User: I have a minibinder of 86 residues and its target, a HEPN domain protein from Clostridium, possibly just one domain of it.

Target: MVKKKELQKLSDRKLEELKKLYDARFYDSVVEQSGLVVEYGLKASICKNIKKDMYPEYGRYKIHEPEKLIDLANLRNDLELEKSNNIDFFVSWSLLSKWSVNFRYRPIGSSDEKESKEYIKALDDQIGGVHPWIRKHW

Starting binder: PTPEQRAAQQANKTLHAHADEMPNGDLVEYGKLAQGQVDVVNDPALSEAEKKVAAKPLVREALKILRRLGLASEEDERVLEPVAGA

The two are predicted to dock like this:
């Protein structure tokens, strides 16, 4: 089991790691790991929603999909409101919600600099970034 | 609402309806164009004439993407084309 505060730190740290991977031109790694920023952050939000300091690593909580994590965090209404009021956020969420743990098996060279930069922007942008939004809910 | 305001509203409506059907690169570009239209029509520093000039290329490129993807509805054509037209 992982503490809520550790999940928050993991989410923040992973985003900074992606920036370093981008600078080193490891674009596949950026895209492959981008969803972990969302997963760690939403799992911290789930801990808040269920009022536990530790994330339950069993049953319905053993998931990775952003859309399912949103439902467990009870953030569906907040998410739909933000999507409706913020086009940049809508696009960012659309990109990141398609992320899969299976991206780790994609062939080398599946992602380029442009796609990698788009994923970092989808996470980190001050206006449309998904990570700043998640931080408001954890 | 002005034709440019209606176009911005329609482009955003189409984004919400069809984002899942857009390849990621087109989704990002279309979203930039949709946001750009909102920014133009709401910019208090632009006159109405300046808004028309700035909005036209944004609407034109957005409609071009929808047409290429086969996602342009009758409403998209009716609302966007008058602003996009030459």
């Amino acid at each position: 089991m992982v503490k809520k505060k550790e999940l928050q730190k993991l989410s923040d740290r992973k985003l900074e790691e992606l920036k370093k991977l981008y600078d080193a031109r490891f674009y596949d790694s950026v895209v492959e790991q981008s969803g972990l920023v969302v997963e760690y952050g939403l799992k911290a939000s789930i801990c808040k929603n269920i009022k536990k300091d530790m994330y339950p690593e069993y049953g319905r909580y053993k998931i990775h999909e952003p859309e399912k994590l949103i439902d467990l965090a009870n953030l569906r209404n907040d998410l739909e409101l933000e999507k409706s009021n913020n086009i940049d956020f809508f696009v960012s969420w659309s990109l990141l919600s398609k992320w899969s743990v299976n991206f780790r098996y994609r062939p080398i060279g599946s992602s380029d600099e442009k796609e990698s930069k788009e994923y970092i922007k989808a996470l980190d942008d001050q206006i449309g970034g998904v990570h700043p939004w998640i931080r408001k809910h954890w | 609402p002005t034709p440019e305001q209606r176009a911005a509203q329609q482009a955003n409506k189409t984004l919400h309806a069809h984002a899942d059907e857009m390849p990621n690169g087109d989704l990002v570009e279309y979203g930039k164009l949709a946001q750009g239209q909102v920014d133009v029509v709401n910019d208090p520093a632009l006159s109405e004439a300046e808004k028309k000039v700035a909005a036209k290329p944004l609407v034109r490129e957005a409609l071009k993407i929808l047409r290429r993807l086969g996602l342009a509805s009758e409403e998209d054509e009716r609302v966007l084309e008058p602003v996009a037209g030459a």

How does the binder sit?

Expert: Its first two helices lie against a mostly helical patch of the target. On helix 1, N12 touches target I87, while L15, H16 and A19 gather around target F90. On helix 2, N24 meets target L95 and hydrogen-bonds to K98, L27 rests on V91, and V28 reaches L95 and E118. Further along, binder A34 and Q35 touch target I87, and Q35 also meets D88. All structures and binding effects here are computed rather than measured, so they may be mistaken.

User: Call the best design so far the baseline. Binder L15 rests on target F90, and G31 grazes target I87 and V91. Rate L15S/G31M: helps, hurts, or neutral?

Expert: It is predicted to hurt badly, and the variant has no reliable docked position. Serine gives up a hydrophobic contact, while methionine adds bulk where there may be little room. Either could be responsible.

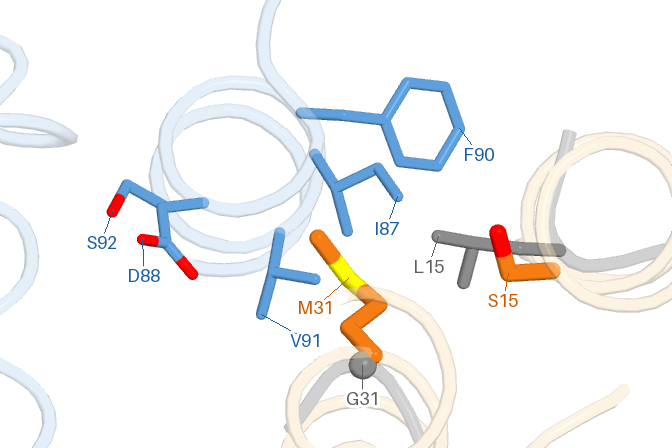
L15S/G31M overlaid on the baseline pose near target I87, F90 and V91, with old side chains gray, new ones orange and target residues blue. Each close-up shows one of several predicted models, with close polar atoms joined by dashes; the text follows the consensus of the predictions, so the two can differ.

User: Binder H16 lies against target F90, and G25 has no lasting contact. In which direction does H16R/G25S push binding?

Expert: Upward, in the prediction, and this becomes the baseline. R16 keeps the F90 contact, leans on target S84 and hydrogen-bonds to the backbone of K83 and S84. S25 just brushes target K114 and E118. Arginine's reach and hydrogen-bond donors offer a plausible explanation, though serine also suits a helix better than glycine and may contribute.

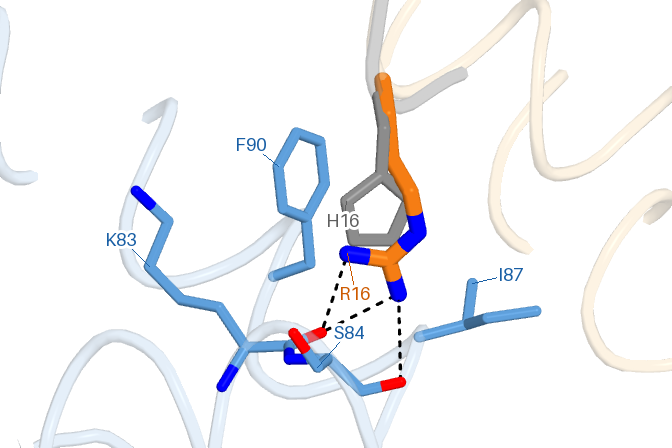
H16R beside target K83, S84, I87 and F90.

User: Binder M22, in a loop, skims target K98, and N24 sits against target L95. Does the M22F/N24H variant enhance binding?

Expert: No, it greatly reduces predicted binding. F22 makes no lasting contact. H24 touches target L95, E115, E118 and Y119, with a hydrogen bond to E118, and binder D20 gains a salt bridge to target K98. These added contacts don't explain the loss.

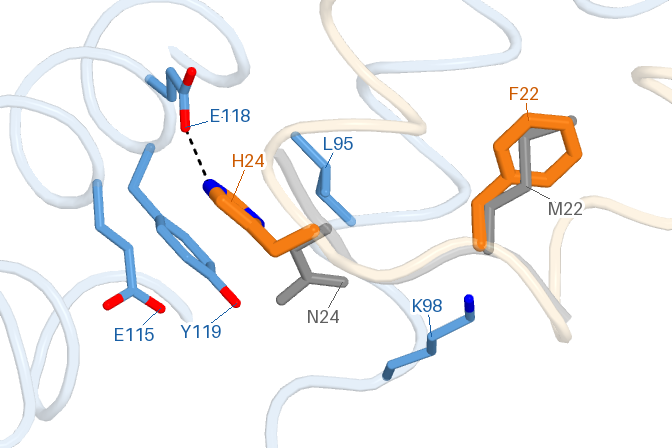
M22F/N24H with target L95, K98, E115, E118 and Y119.

User: In the baseline, binder L15 nestles against target F90 and V91. Tighter or looser binding after L15H?

Expert: Much looser, by prediction, with no dependable placement on the target. This single substitution shows that position 15 matters. A flat, polar imidazole is probably a poor replacement for leucine between two hydrophobic side chains.

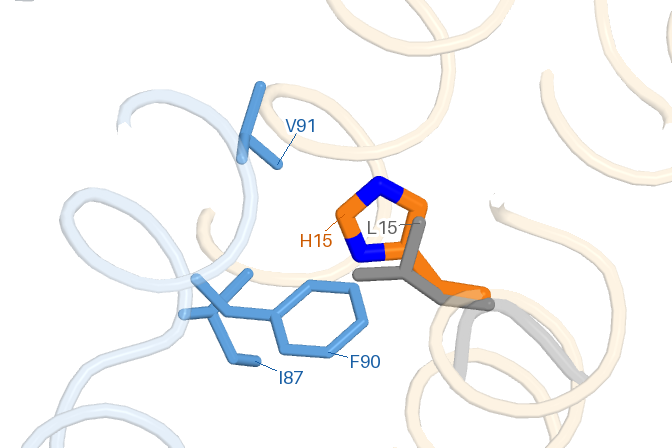
L15H superimposed on the baseline pose, by target I87, F90 and V91.

User: Binder Q35 touches target I87 and D88. Is binding better after Q35I, or not?

Expert: Not better; predicted binding is about unchanged, so Q35 stays. I35 touches the same residues. Elsewhere, binder L15 reaches target I87, and the backbones of A19 and M22 hydrogen-bond to target K98, without a net benefit. Isoleucine may suit I87, but it offers nothing to the charge on D88.

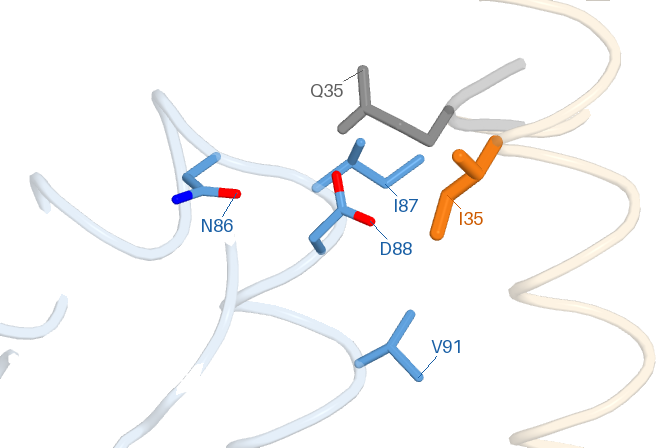
Q35I near target N86, I87, D88 and V91.

User: Binder R16 bonds to the backbone of target K83 and S84 and lies against S84 and F90, while L27 rests on target V91. Does R16K/L27Y favour binding or disfavour it?

Expert: The prediction strongly disfavours it, and no convincing complex emerges. Lysine keeps the charge but lacks arginine's broad hydrogen-bonding group, and tyrosine may be too large for leucine's place. Their effects can't be separated here.

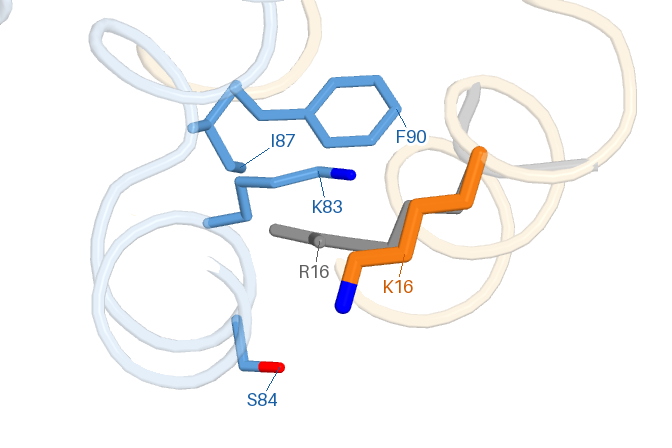
R16K set onto the baseline pose, with target K83, S84, I87 and F90.

User: Back to binder Q35, against target I87 and D88. Does Q35R help, hurt, or make no difference?

Expert: It helps in the model, and joins H16R/G25S in the baseline. R35 lies against D88 and forms a salt bridge with it. The backbone of binder M22 also bonds to target K98, and L27 meets target S94. Since isoleucine brought no gain here, pairing with the aspartate's charge is the likely benefit.

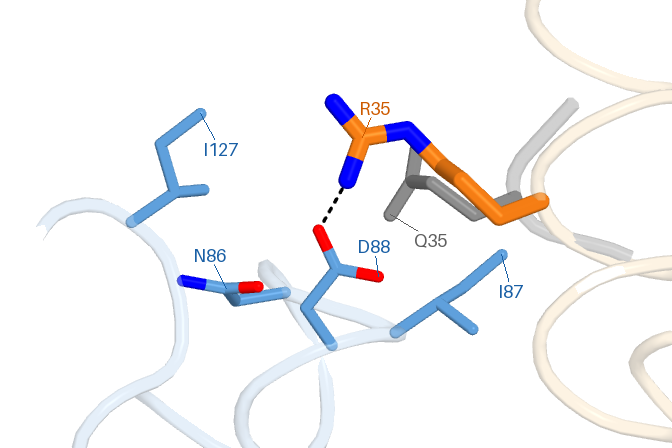
Q35R among target N86, I87, D88 and I127.

User: Binder N24 now touches target L95 and hydrogen-bonds to K98 and Y119. Which way does N24T push binding?

Expert: Nowhere much; predicted binding stays put, and N24 is kept. T24 holds the L95 contact but makes neither hydrogen bond, while binder L27 picks up target V91. Those bonds appear dispensable, at least when a small side chain still covers L95.

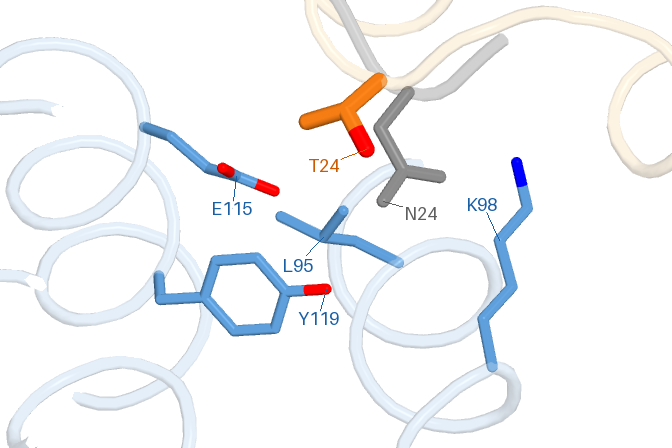
N24T with target L95, K98, E115 and Y119.

User: N24 has those same partners, and binder V28 lies against target E118. Does N24V/V28H enhance binding?

Expert: No, computed binding falls sharply. V24 touches target L95 and E118, and H28 touches E118 and K121. The backbones of binder A19 and D20 bond to target K98, and L27 meets L95. Threonine was tolerated at 24 and resembles valine in shape, which casts some suspicion on H28, but the contacts don't settle it.

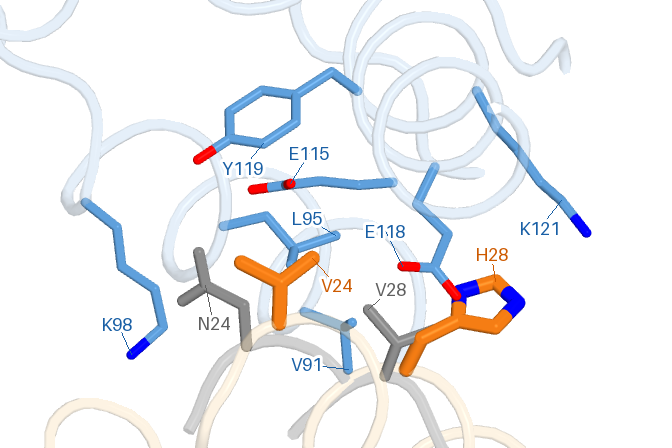
N24V/V28H facing target L95, K98, E118, Y119 and K121.

User: Binder K52, on helix 3, has no regular contact with the target. Tighter or looser after K52R?

Expert: Neither, really, according to the prediction, so K52 remains. R52 also stays clear of the target, and although binder L27 loses its contact with target S94, little follows from that. The swap keeps the charge and lies outside the interface, which probably explains its small effect.

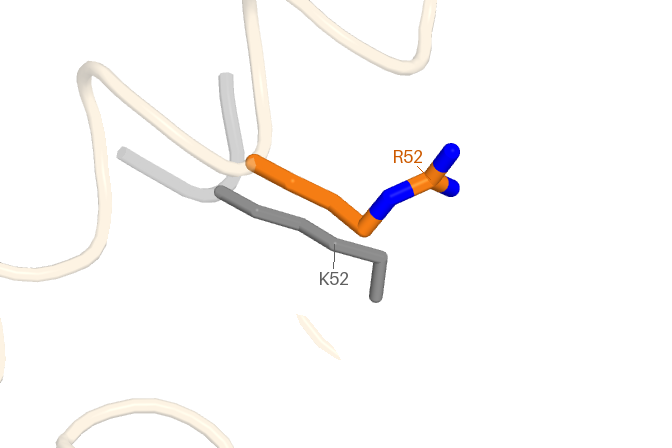
K52R, with no target residue near enough to show.

User: Binder N12 rests on target I87, and A34 only grazes it. Is binding better after N12H/A34V, or not?

Expert: Not better. It is predicted to be worse, and the pair is dropped. H12 still rests on I87, and V34 still only grazes it. Binder V38 gains contact with I87, while R16 stops leaning on target S84. A disturbance around R16 could be the cost, but this variant alone can't assign it to either substitution.

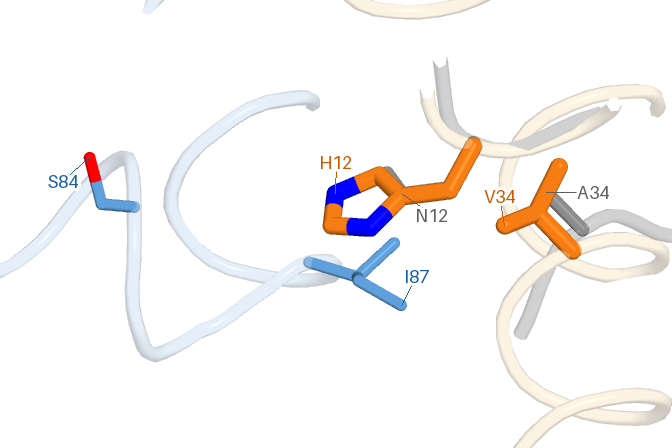
N12H/A34V next to target S84 and I87.

User: Binder L27 lies against target S94, and G31 lightly touches target I87 and V91. Does L27W/G31F favour binding or disfavour it?

Expert: It is expected to disfavour it heavily, and the binder finds no trustworthy position. These residues are a turn apart on the face of helix 2 that meets the target. Two large aromatic groups there may hold the helices apart.

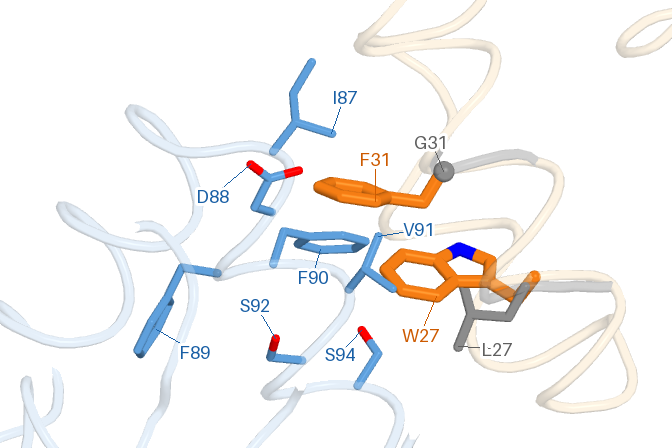
L27W/G31F overlaid on the baseline pose, beside target I87, F90, V91 and S94.

User: Binder T14, on helix 1, makes no lasting target contact. How would you rate T14I?

Expert: Neutral, as modelled, so T14 stays. I14 doesn't engage the target either. Although it is next to L15 in sequence, a helix turns about 100 degrees per residue, so the added hydrophobic surface probably points away from the interface.

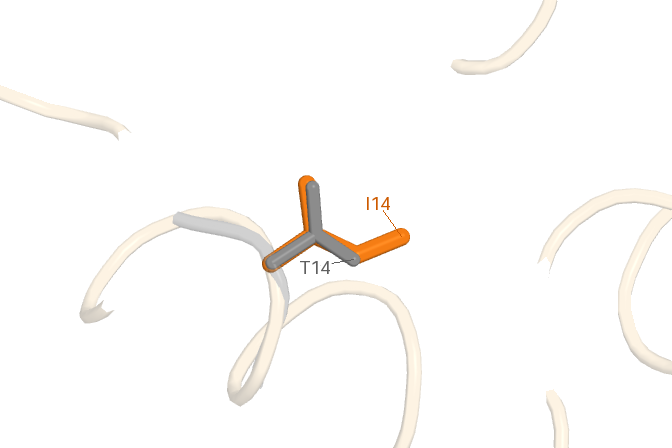
T14I, with no target residue within drawing range.

User: Again binder L27 is against target S94, and A34 brushes target I87. In which direction does L27E/A34L push binding?

Expert: Steeply downward in the prediction, with no credible binding arrangement. Glutamate would bring a charge close to hydrophobic target V91 and L95, and leucine could crowd I87. Either may contribute.

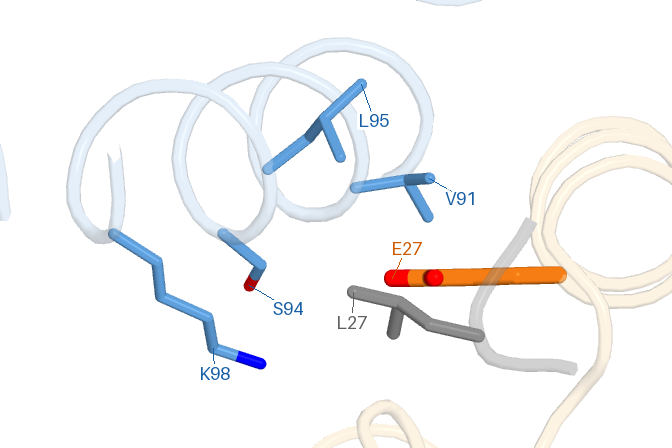
L27E near target V91, S94, L95 and K98.

User: Binder N12 touches target I87, and L15 sits against target F90 and V91. Does the N12R/L15V variant enhance binding?

Expert: No, it is predicted to reduce binding greatly. R12 keeps I87 and hydrogen-bonds to the backbone of target K83 and S84, while V15 reaches F90 but not V91. Binder L27 and V28 gain target L95, and R35 loses its snug contact with D88. Valine may be too short, or R12 may compete for the backbone that R16 uses in the baseline.

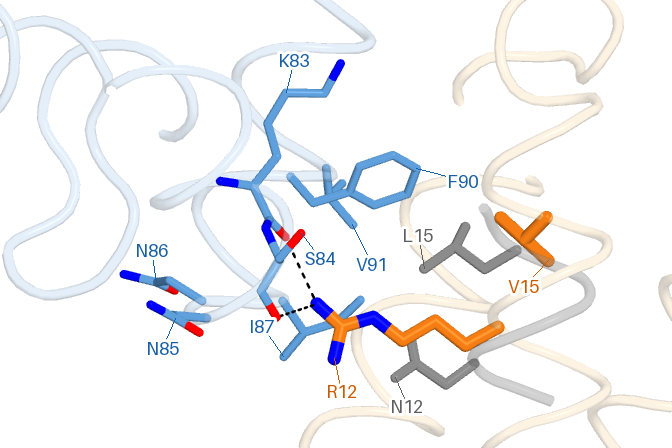
N12R/L15V with target K83, S84, I87, F90 and V91.

User: Binder P1 has no stable target contact, and A34 skims target I87. Tighter or looser binding after P1M/A34V?

Expert: Tighter, the model says, and both substitutions enter the baseline. M1 stays off the target, and V34 still only skims I87. Binder V38 gains contact with I87, and N24 loses its hydrogen bond to target K98. The V38 contact may help, but it also appeared with N12H/A34V, which fared worse. That points to N12H as the earlier liability, though a contribution from P1M can't be excluded.

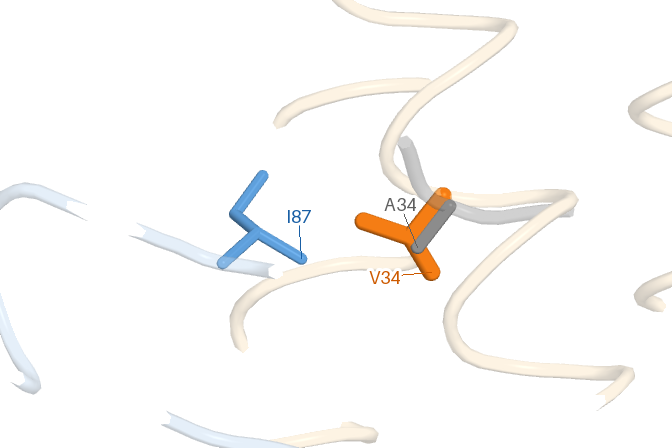
A34V beside target I87.

User: Binder K32 has no consistent contact, and R35 forms a salt bridge with target D88. Is binding better after K32N/R35F, or not?

Expert: No, predicted binding is far worse. N32 brushes target K121, F35 lies against I87 and D88 with no salt bridge, and binder L15 loses target V91. Giving up the charge pair is a likely cause, although K32N removes a positive charge too and could share the blame.

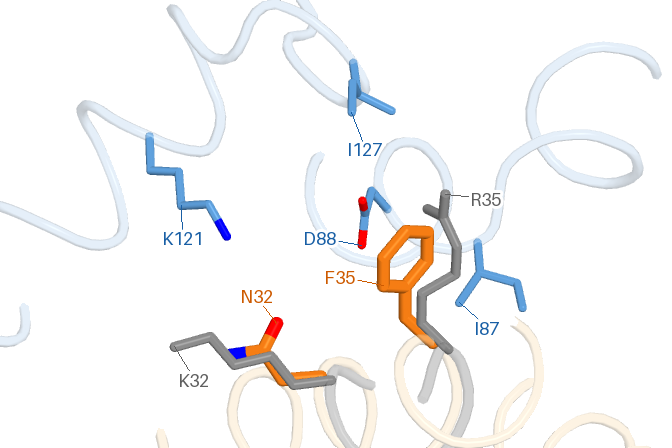
K32N/R35F with target I87, D88, K121 and I127.

User: R35 still pairs with target D88 in the baseline. Does R35D favour binding or disfavour it?

Expert: It strongly disfavours it in the prediction, leaving no well-defined complex. Aspartate would face another aspartate, probably turning attraction into repulsion. That fits the gain with arginine and the near tie between glutamine and isoleucine.

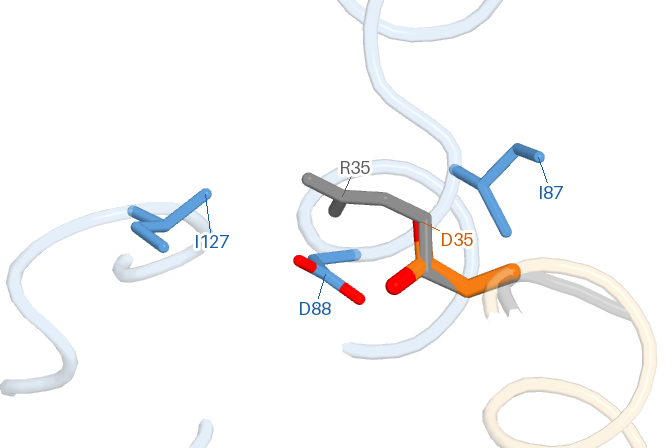
R35D superimposed on the baseline pose, near target I87, D88 and I127.

User: Binder G85, on helix 4, has no sustained contact with the target. Rate G85N: helps, hurts, or neutral?

Expert: Neutral, by prediction, and G85 is retained. N85 makes no lasting contact either, presumably because this end of the chain lies away from the interface.

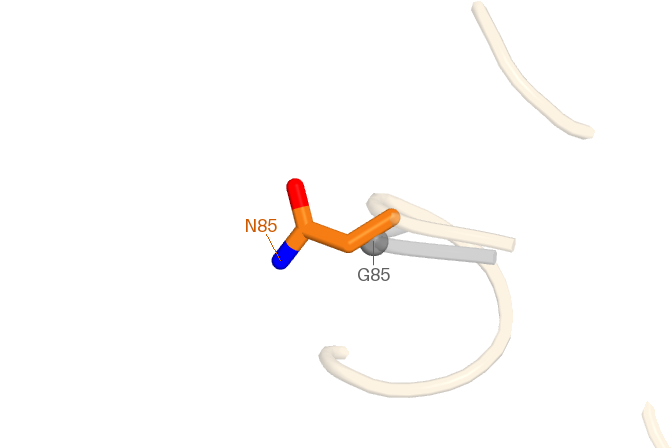
G85N, with no target residue close enough to appear.

User: Which design comes out best overall?

Expert: The one carrying P1M/H16R/G25S/A34V/Q35R. It is predicted to bind far better than the starting design, and its interface is modelled with confidence.

Final binder: MTPEQRAAQQANKTLRAHADEMPNSDLVEYGKLVRGQVDVVNDPALSEAEKKVAAKPLVREALKILRRLGLASEEDERVLEPVAGA

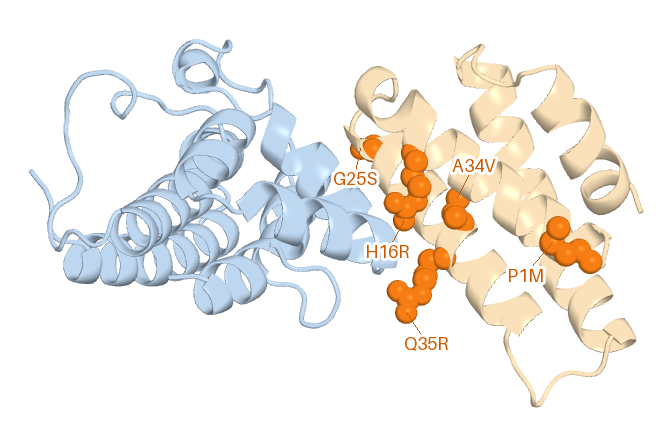
The whole final complex, with the target pale blue, the binder pale orange and side chains that differ from the start as orange spheres.

User: So what does this target want from a binder?

Expert: The predictions favour hydrophobic cover for target I87, F90 and V91, with polar partners at the edges. Binder L15 spans F90 and V91, A19 adds to F90, L27 meets V91 and S94, and V38 covers I87. Leucine is the preferred choice at 15 and 27. Every variant replacing either fares far worse, though only L15H tests that alone.

They also favour two arginines. The clearest case is binder R35, which pairs with target D88. R16 reaches the backbone of target K83 while lying against S84 and F90, though its gain came together with G25S. At binder 24, a small polar residue, asparagine or threonine, suits target L95. Binder V28 rests on target E118, and the backbones of A19 and M22 bond to target K98.

The predictions argue against histidine at binder 15 and a negative charge at 35. Paired substitutions also suggest avoiding larger residues at 12, aromatic or acidic ones at 27, and bulk in place of G31. Changes at 14, 52 and 85 do little, and extra contacts alone are no assurance of better predicted binding.